# Fitting a nanobody to YoeB

On the endoribonuclease YoeB, this nanobody covers a patch of β-strands, the loops beside them and one end of a helix. Every structure and binding outcome here is a computational prediction, not a measurement.

Target: MNKVFTDIAWEDYLYWQTTDKKVLKKIHELIKDIERHGNEGLGKPEPLKYELEGLWSRRITPEHRLIYKFDDENIYILQCRGHYD

Starting nanobody: EVQLLESGGGEVQPGGSLRLSCAASGFTLSRYFMSWYRQAPGKQREWVSVILLFGLLNYAESVKGRFTISRDNAKNTLYLQMSSLRAEDTAVYYCARSNIFSGPLRPLSWGQGTLVTVKP

Co-folded model of the target and the binder:
């Protein structure tokens, strides 16, 4: 499946690449698990609610989440860092 | 400088329609989560609709089926097409640039608002 990052998600990804590669490795693990299992599996997958309905969350760490959706062709990564400034 | 400027508000009869516009400057609108909020007199500001990217759109239950959020990337403008308007839709409508922050949608920037009045 294609992996499609928003600009924000790409900035989050690059942040982890320079800040904590263990977190980046966890993000890779979660993306592979989404590809294999959809919205079930690693990182306690939860559907988001209200204004964010249609998006899903998986835990990267207690402080950070992977926010995503997918269709038959793509996994869309909307955010992968819990604190935004 | 990030700026959001709403327009298109006005007075309308019940069952009528209006299209609100939000002209964005200082950023590329299509790269952000963009939303509409509204505030009726004496009430808290409430979420109306959001465009989340990748074709995902969400609406508050009270407006679902009547309002349509959209954007025009060439004009860097967000729209809210309102139809089947009711007296309870009377409010100042705000455009917001938003992000997800540790949970729910978090507005980062607000416009000044445009008044919509639906006559009883």
């Amino acid at each position: 499946m294609n992996k499609v990052f928003t600009d924000i998600a790409w900035e989050d990804y690059l942040y982890w690449q320079t800040t904590d590669k263990k977190v980046l490795k966890k993000i890779h693990e979660l993306i592979k698990d989404i590809e294999r299992h959809g919205n079930e599996g690693l990182g306690k997958p939860e559907p988001l609610k209200y204004e964010l309905e249609g998006l899903w969350s998986r835990r990267i760490t207690p402080e950070h989440r992977l926010i995503y959706k997918f269709d038959d062709e793509n996994i869309y990564i909307l955010q992968c860092r819990g604190h935004y400034d | 400088e990030v700026q959001l400027l709403e327009s298109g508000g006005g007075e309308v009869q019940p069952g009528g329609s209006l299209r609100l516009s939000c002209a964005a400057s200082g950023f590329t609108l299509s790269r952000y989560f963009m939303s509409w909020y509204r505030q009726a007199p004496g009430k808290q500001r409430e979420w109306v609709s959001v465009i989340l990217l990748f074709g995902l759109l969400n609406y508050a239950e009270s407006v679902k089926g009547r309002f349509t959020i959209s954007r025009d990337n060439a004009k860097n403008t967000l729209y809210l097409q309102m139809s089947s308007l009711r007296a309870e839709d009377t409010a100042v409508y705000y455009c917001a640039r938003s992000n997800i922050f540790s949970g729910p949608l978090r507005p980062l920037s607000w416009g000044q608002g445009t008044l919509v009045t639906v006559k009883p």

Numbering runs sequentially along each chain, not by an antibody scheme. Replacements are always in the binder, whose binding loops are CDR1, CDR2 and CDR3.

## Trial 1

Q: Would I100→G bind better or worse than the starting design?

A: Neither; predicted binding is about the same, and I100 stays. This CDR3 isoleucine rests on target L52 and I67, and its backbone hydrogen-bonds to target Q79. Glycine only grazes Q79, so the contacts do not explain the tolerance.

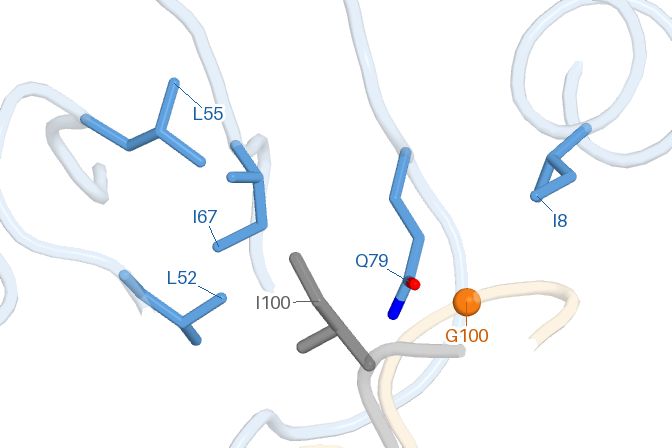
I100→G, with the old side chain gray, the replacement orange, and target I8, L52, L55, I67 and Q79 blue. In every panel, a dashed line is a polar contact in that particular model; only those that persist from model to model count as bonds in the text.

## Trial 2

Q: Would L56→N make the binder better?

A: Probably not; it looks far worse. In CDR2, L56 lies against target G54 and L55. The variant cannot be placed reliably, so the loss of nonpolar packing is only a possible cause.

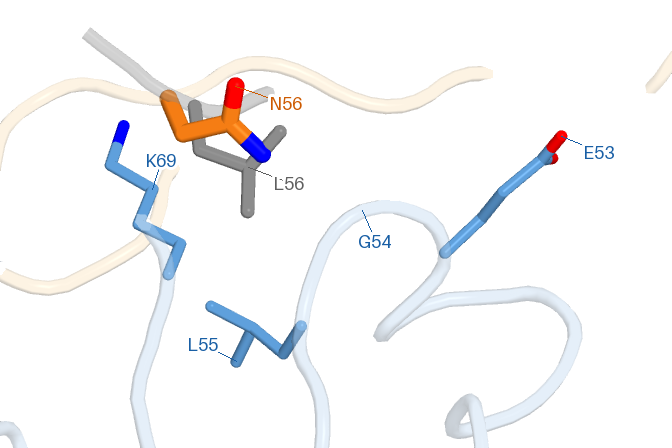
L56→N beside target G54, L55 and K69.

## Trial 3

Q: Does L105→W strengthen or weaken the complex?

A: It weakens the modelled complex. L105 in CDR3 meets target E51 and L52. Tryptophan may be too bulky there, though no dependable structure emerges to confirm it.

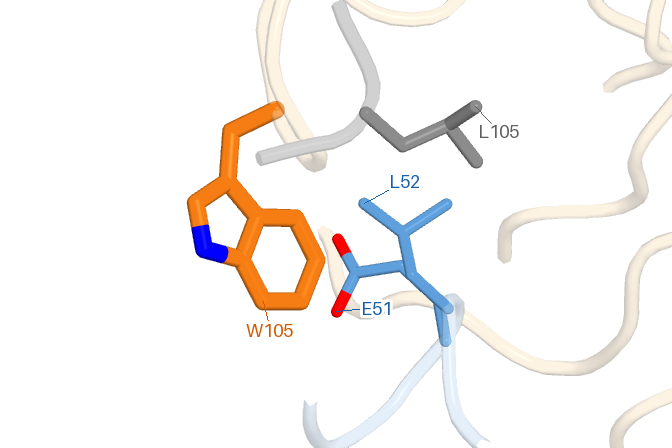
L105→W, overlaid on the earlier pose, near target E51 and L52.

## Trial 4

Q: If N58→F + I100→V + S102→T were made, would binding suffer?

A: Yes, predicted binding suffers greatly. N58 in CDR2 hydrogen-bonds to the backbone of target E51 and E53, which a phenylalanine side chain cannot do. However, the variant's placement is uncertain, and the two CDR3 replacements may share the blame.

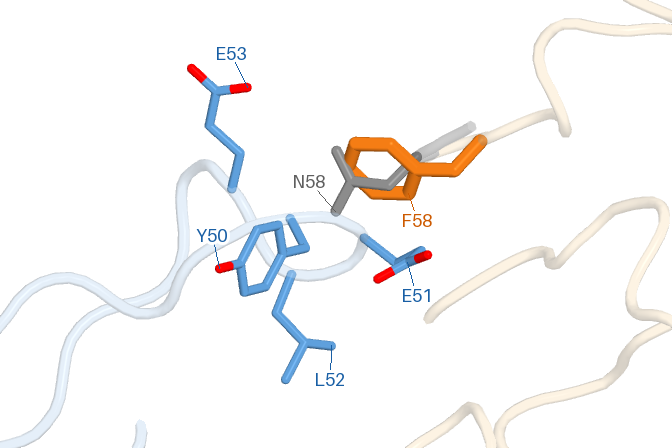
N58→F beside target Y50, E51, L52 and E53.

## Trial 5

Q: Is the G103→L variant a stronger binder?

A: Yes, it is predicted to be stronger, and becomes the best design so far. Where glycine in CDR3 only brushes target L52, leucine packs against it, plausibly burying more nonpolar surface. The binder also shifts: its I100 leaves target L52, and its F101 leaves target Y84.

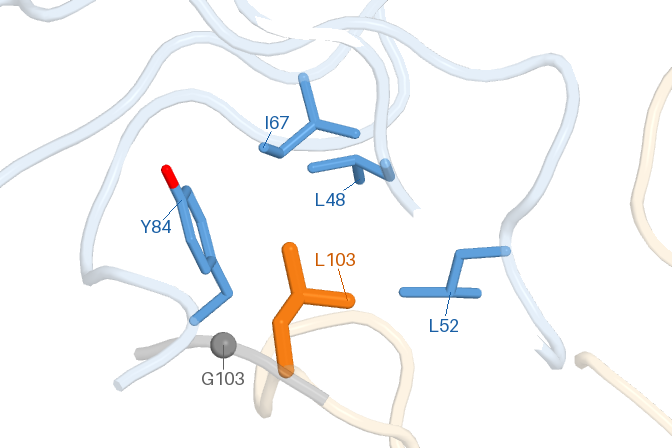
G103→L among target L48, L52, I67 and Y84.

## Trial 6

Q: Would L52→V bind better or worse than the best design so far?

A: Worse, by prediction. The binder's L52, in CDR2, leans on the target's L52. Valine, one carbon shorter, only skims target L52, L55 and L78, suggesting insufficient reach.

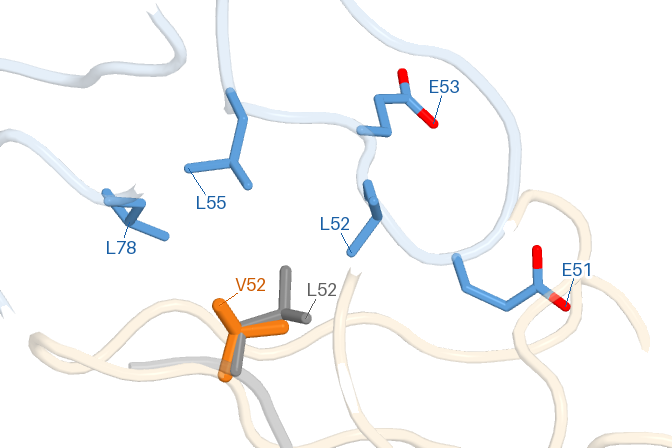
Binder L52→V facing target L52, L55 and L78.

## Trial 7

Q: Would L52→R + F54→Y + I100→T improve the binder?

A: Probably not; it looks much worse, with no trustworthy placement. F54 in CDR2 nestles among target V4, T6, Y76 and L78, while binder L52 and I100 touch target L52 and I8 respectively. Each replacement adds polarity at a largely nonpolar contact, but their effects cannot be separated.

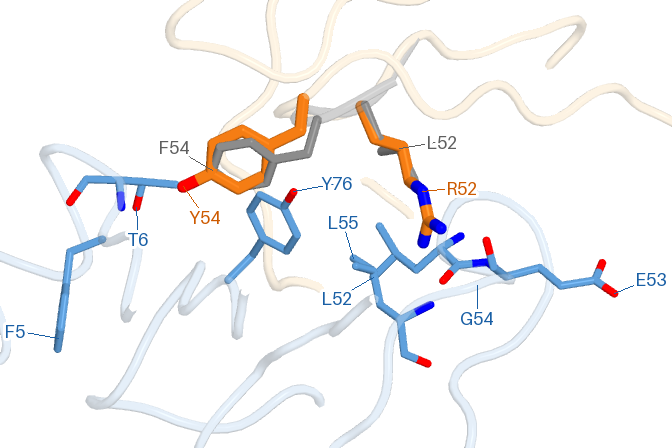
F54→Y and L52→R, overlaid on the earlier pose, near target T6, L52, L55 and Y76.

## Trial 8

Q: Does L56→M strengthen or weaken the complex?

A: It is predicted to weaken it. Methionine keeps leucine's contacts with target G54 and L55 and also reaches K69, but that lysine loses its hydrogen bond to the backbone of binder F54. The longer side chain may disturb it.

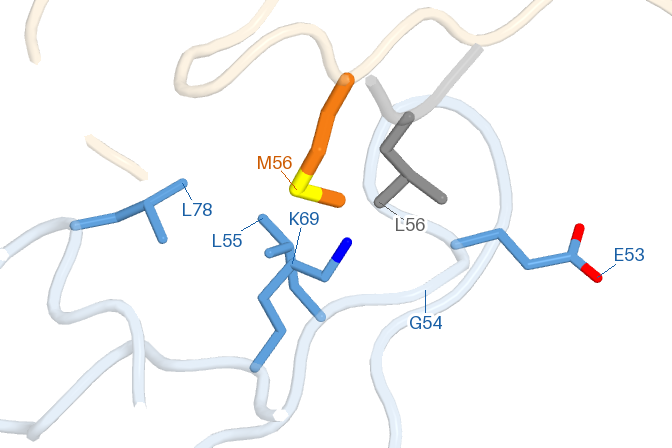
L56→M near target G54, L55, K69 and L78.

## Trial 9

Q: Would binding suffer with L56→E?

A: Yes, computed binding suffers. Glutamate trades packing on target G54 and L55 for a salt bridge with target K69. Binder F54 loses its hydrogen bond, and binder N58 its packing on target E51 and E53. The charge pair apparently does not repay these losses.

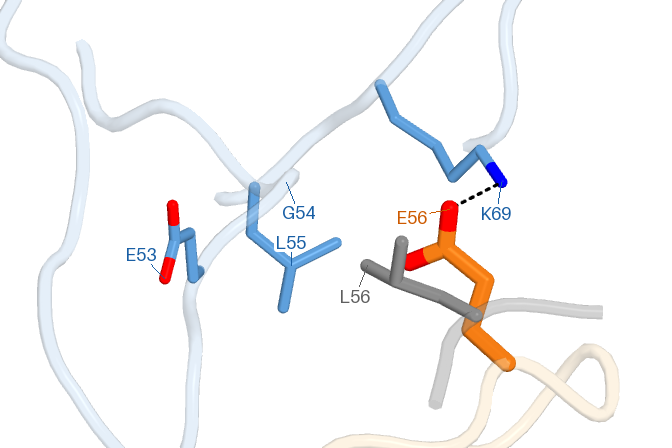
L56→E beside target E53, G54, L55 and K69.

## Trial 10

Q: Is L52→V + F101→R + P104→S a stronger binder?

A: Yes, it is modelled as stronger, and all three replacements carry forward. In CDR3, R101 exchanges phenylalanine's packing on target I8 and Q79 for a salt bridge with target D85. Binder V52 and S104 make only glancing contacts, while I100 regains target L52. Since L52→V alone is unfavorable, the gain probably depends on one or both CDR3 replacements.

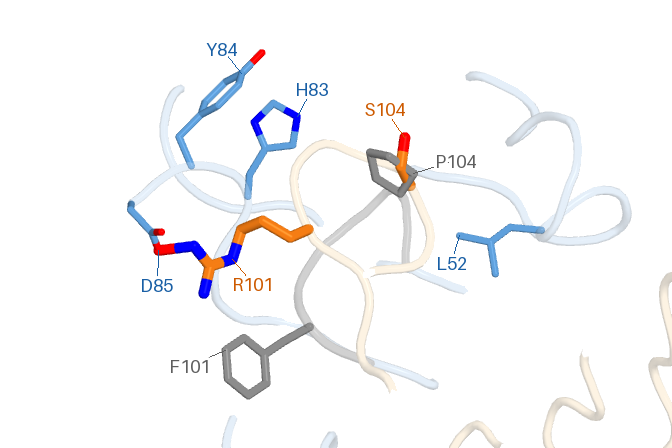
F101→R and P104→S, with the old binder overlaid on the new pose, near target L52, Y84 and D85.

## Trial 11

Q: Would L56→Q bind better or worse than the best design so far?

A: Neither; the prediction is about level, so L56 stays. Glutamine gives up packing on target G54 and L55 but hydrogen-bonds to target K69 and the backbone of E53, perhaps an even trade.

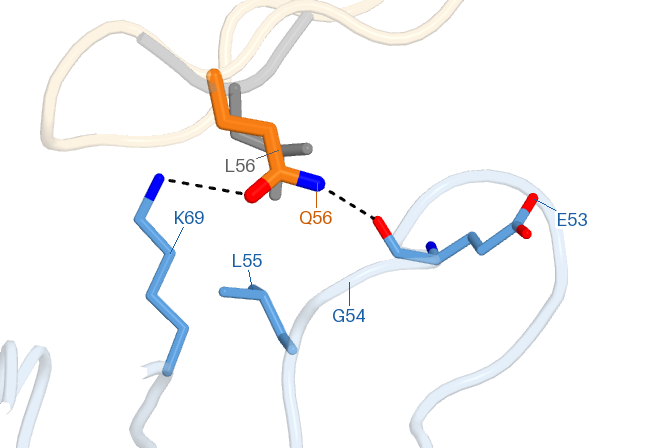
L56→Q with target E53, G54, L55 and K69.

## Trial 12

Q: Would R101→P make the binder better?

A: Probably not; it looks worse. Proline rests on target Y84 but cannot form arginine's salt bridge with target D85, which suggests that the charge is useful here. Proline may also constrain the loop.

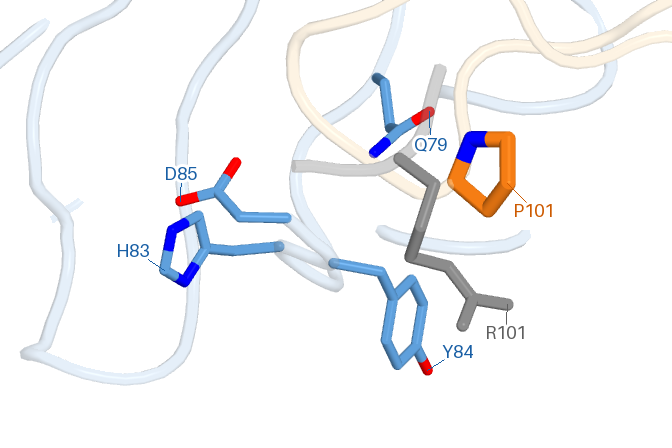
R101→P near target Q79, H83, Y84 and D85.

## Trial 13

Q: Does I100→T strengthen or weaken the complex?

A: It weakens the computed complex. Isoleucine's packing on target L52 and I67 and its backbone bond to Q79 give way to faint contacts with target I8, L78 and Q79. Threonine seems to seat the loop differently, although glycine's earlier tolerance argues against lost packing as the whole explanation.

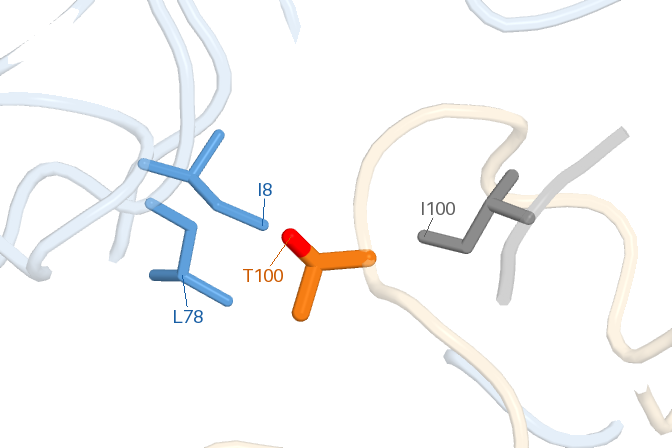
I100→T, with the old binder overlaid on the new pose, near target I8 and L78.

## Trial 14

Q: If Y32→K + L103→H + S104→D were made, would binding suffer?

A: No, it is expected to hold steady, and the set is not kept. In CDR1, K32 swaps tyrosine's contact with target I8 for a salt bridge with target D7. H103 touches target L48 and H83, as leucine does, and adds a hydrogen bond to target S57; D104 remains peripheral. Possibly offsetting the gains, binder F54 loses its contacts with target V4, T6 and K69.

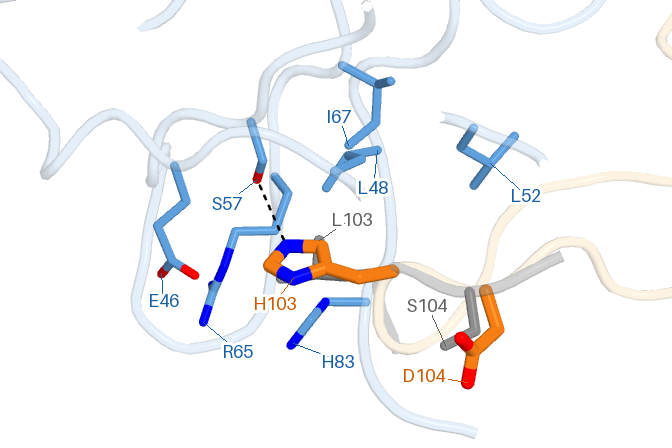
L103→H and S104→D near target L48, L52, S57 and H83.

## Trial 15

Q: Is L56→E + R101→F + R106→S a stronger binder?

A: No, it is predicted to be far weaker. Both CDR3 arginines form salt bridges with target D85, whereas F101 lies on target Y84 and S106 finds no lasting partner. E56 again pairs with target K69. Losing the D85 bridges may compound glutamate's earlier penalty, but the shares are unknown.

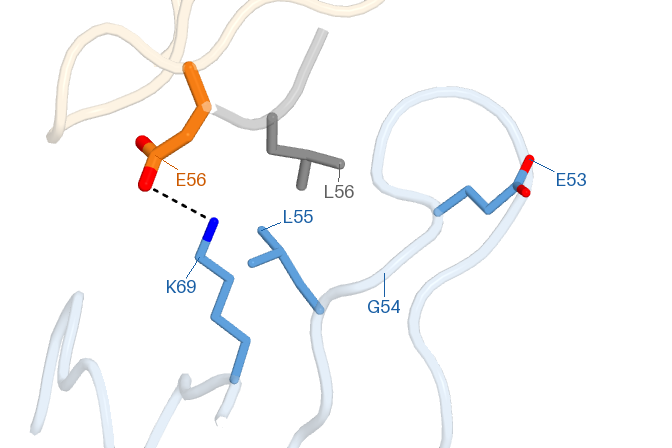
L56→E near target E53, G54, L55 and K69.

## Trial 16

Q: Would L56→D bind better or worse than the best design so far?

A: Worse, in the model. Like glutamate, aspartate forms a salt bridge with target K69 while abandoning G54 and L55, and binder F54 loses its backbone hydrogen bond. The acid may compete with that backbone for the lysine.

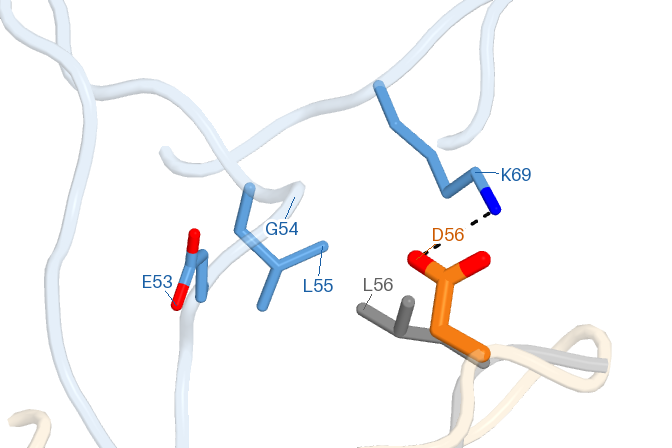
L56→D beside target E53, G54, L55 and K69.

## Trial 17

Q: Would I100→V improve the binder?

A: Probably not; it looks worse. Valine settles on target I8 instead of L52 and I67, and the backbone bond to target Q79 disappears. Because valine is nonpolar yet fares like threonine, loop seating seems a likelier cause than polarity.

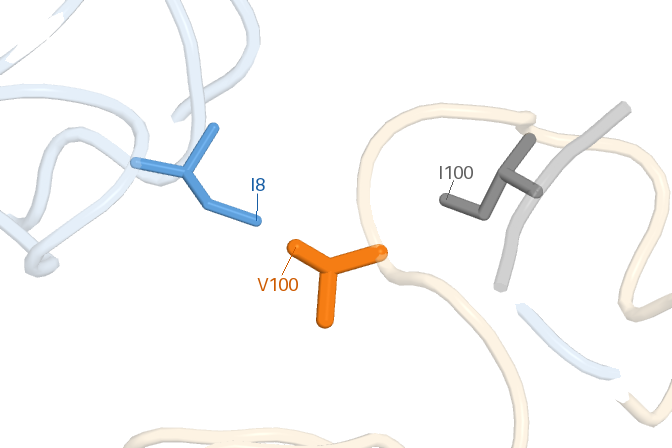
I100→V, with the old binder overlaid on the new pose, near target I8.

## Trial 18

Q: Does F33→H strengthen or weaken the complex?

A: It strengthens the predicted complex and is kept. F33 in CDR1 presses on target L52 and L78, whereas histidine scarcely reaches L78. The benefit may be indirect, with the smaller ring letting neighbors settle: binder V52 now packs against target L55, and I100 against target Q79.

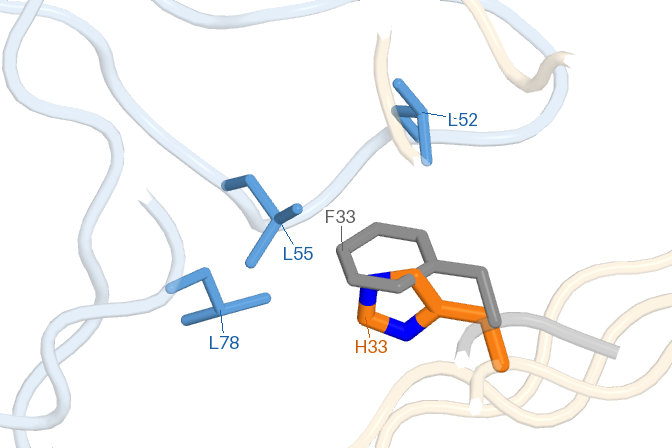
F33→H facing target L52, L55 and L78.

## Trial 19

Q: Would binding suffer with L56→I?

A: Yes, predicted binding suffers badly. Isoleucine retains target G54 and L55 and adds K69, while binder I100 loses its packing on target L52 and Q79. Branching nearer the backbone may shift the fit, but the contacts do not explain so large a drop.

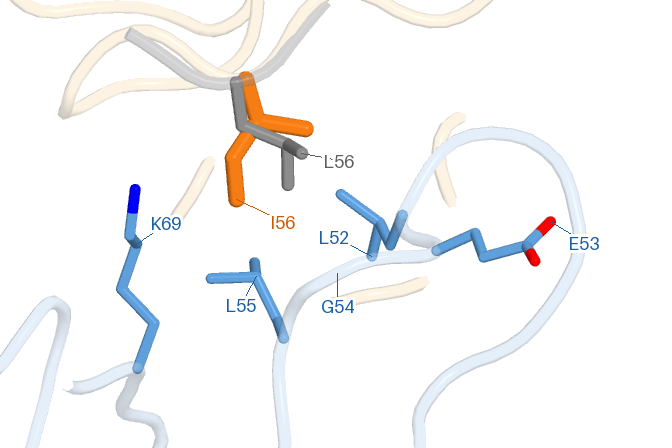
L56→I near target L52, G54, L55 and K69.

## What YoeB wants from a binder

The overall best design comes from trial 18 and carries F33→H + L52→V + F101→R + G103→L + P104→S. It is predicted to bind far better than the start, with moderate confidence in the modelled interface.

Final nanobody: EVQLLESGGGEVQPGGSLRLSCAASGFTLSRYHMSWYRQAPGKQREWVSVIVLFGLLNYAESVKGRFTISRDNAKNTLYLQMSSLRAEDTAVYYCARSNIRSLSLRPLSWGQGTLVTVKP

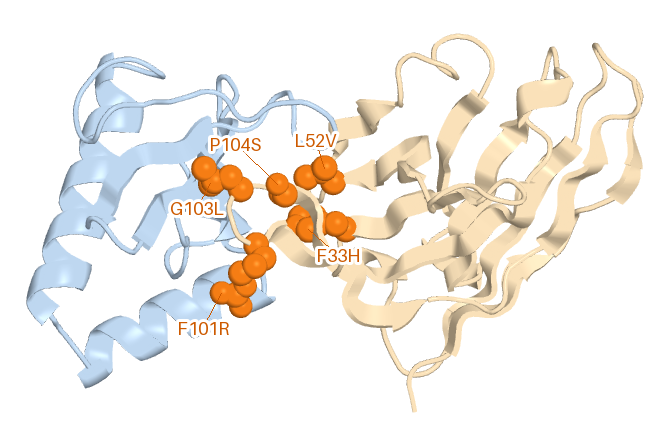
The final complex, with the target pale blue, the binder pale orange and the side chains that differ from the start as orange spheres.

The predictions favor closely fitted nonpolar side chains supported by a few polar links. In CDR2, F54 covers target V4, T6, Y76 and L78, L56 lies on target G54 and L55, and the amide of N58 bonds to the target backbone at E51 and E53. In CDR3, I100 meets target L52, I67 and Q79, while L103 covers target L48, I67 and H83. Binder W47, V50 and L105 gather around target E51, and binder R31 pairs with target D7.

They also favor histidine over phenylalanine at binder position 33, and arginine over proline at 101, although the salt bridge to target D85 is not among the final design's main contacts.

They disfavor tryptophan at binder position 105, threonine or valine at 100, and nearly every replacement tried at 56, where only glutamine matches leucine. In particular, they argue against an acid at 56, even though it gains a salt bridge with target K69.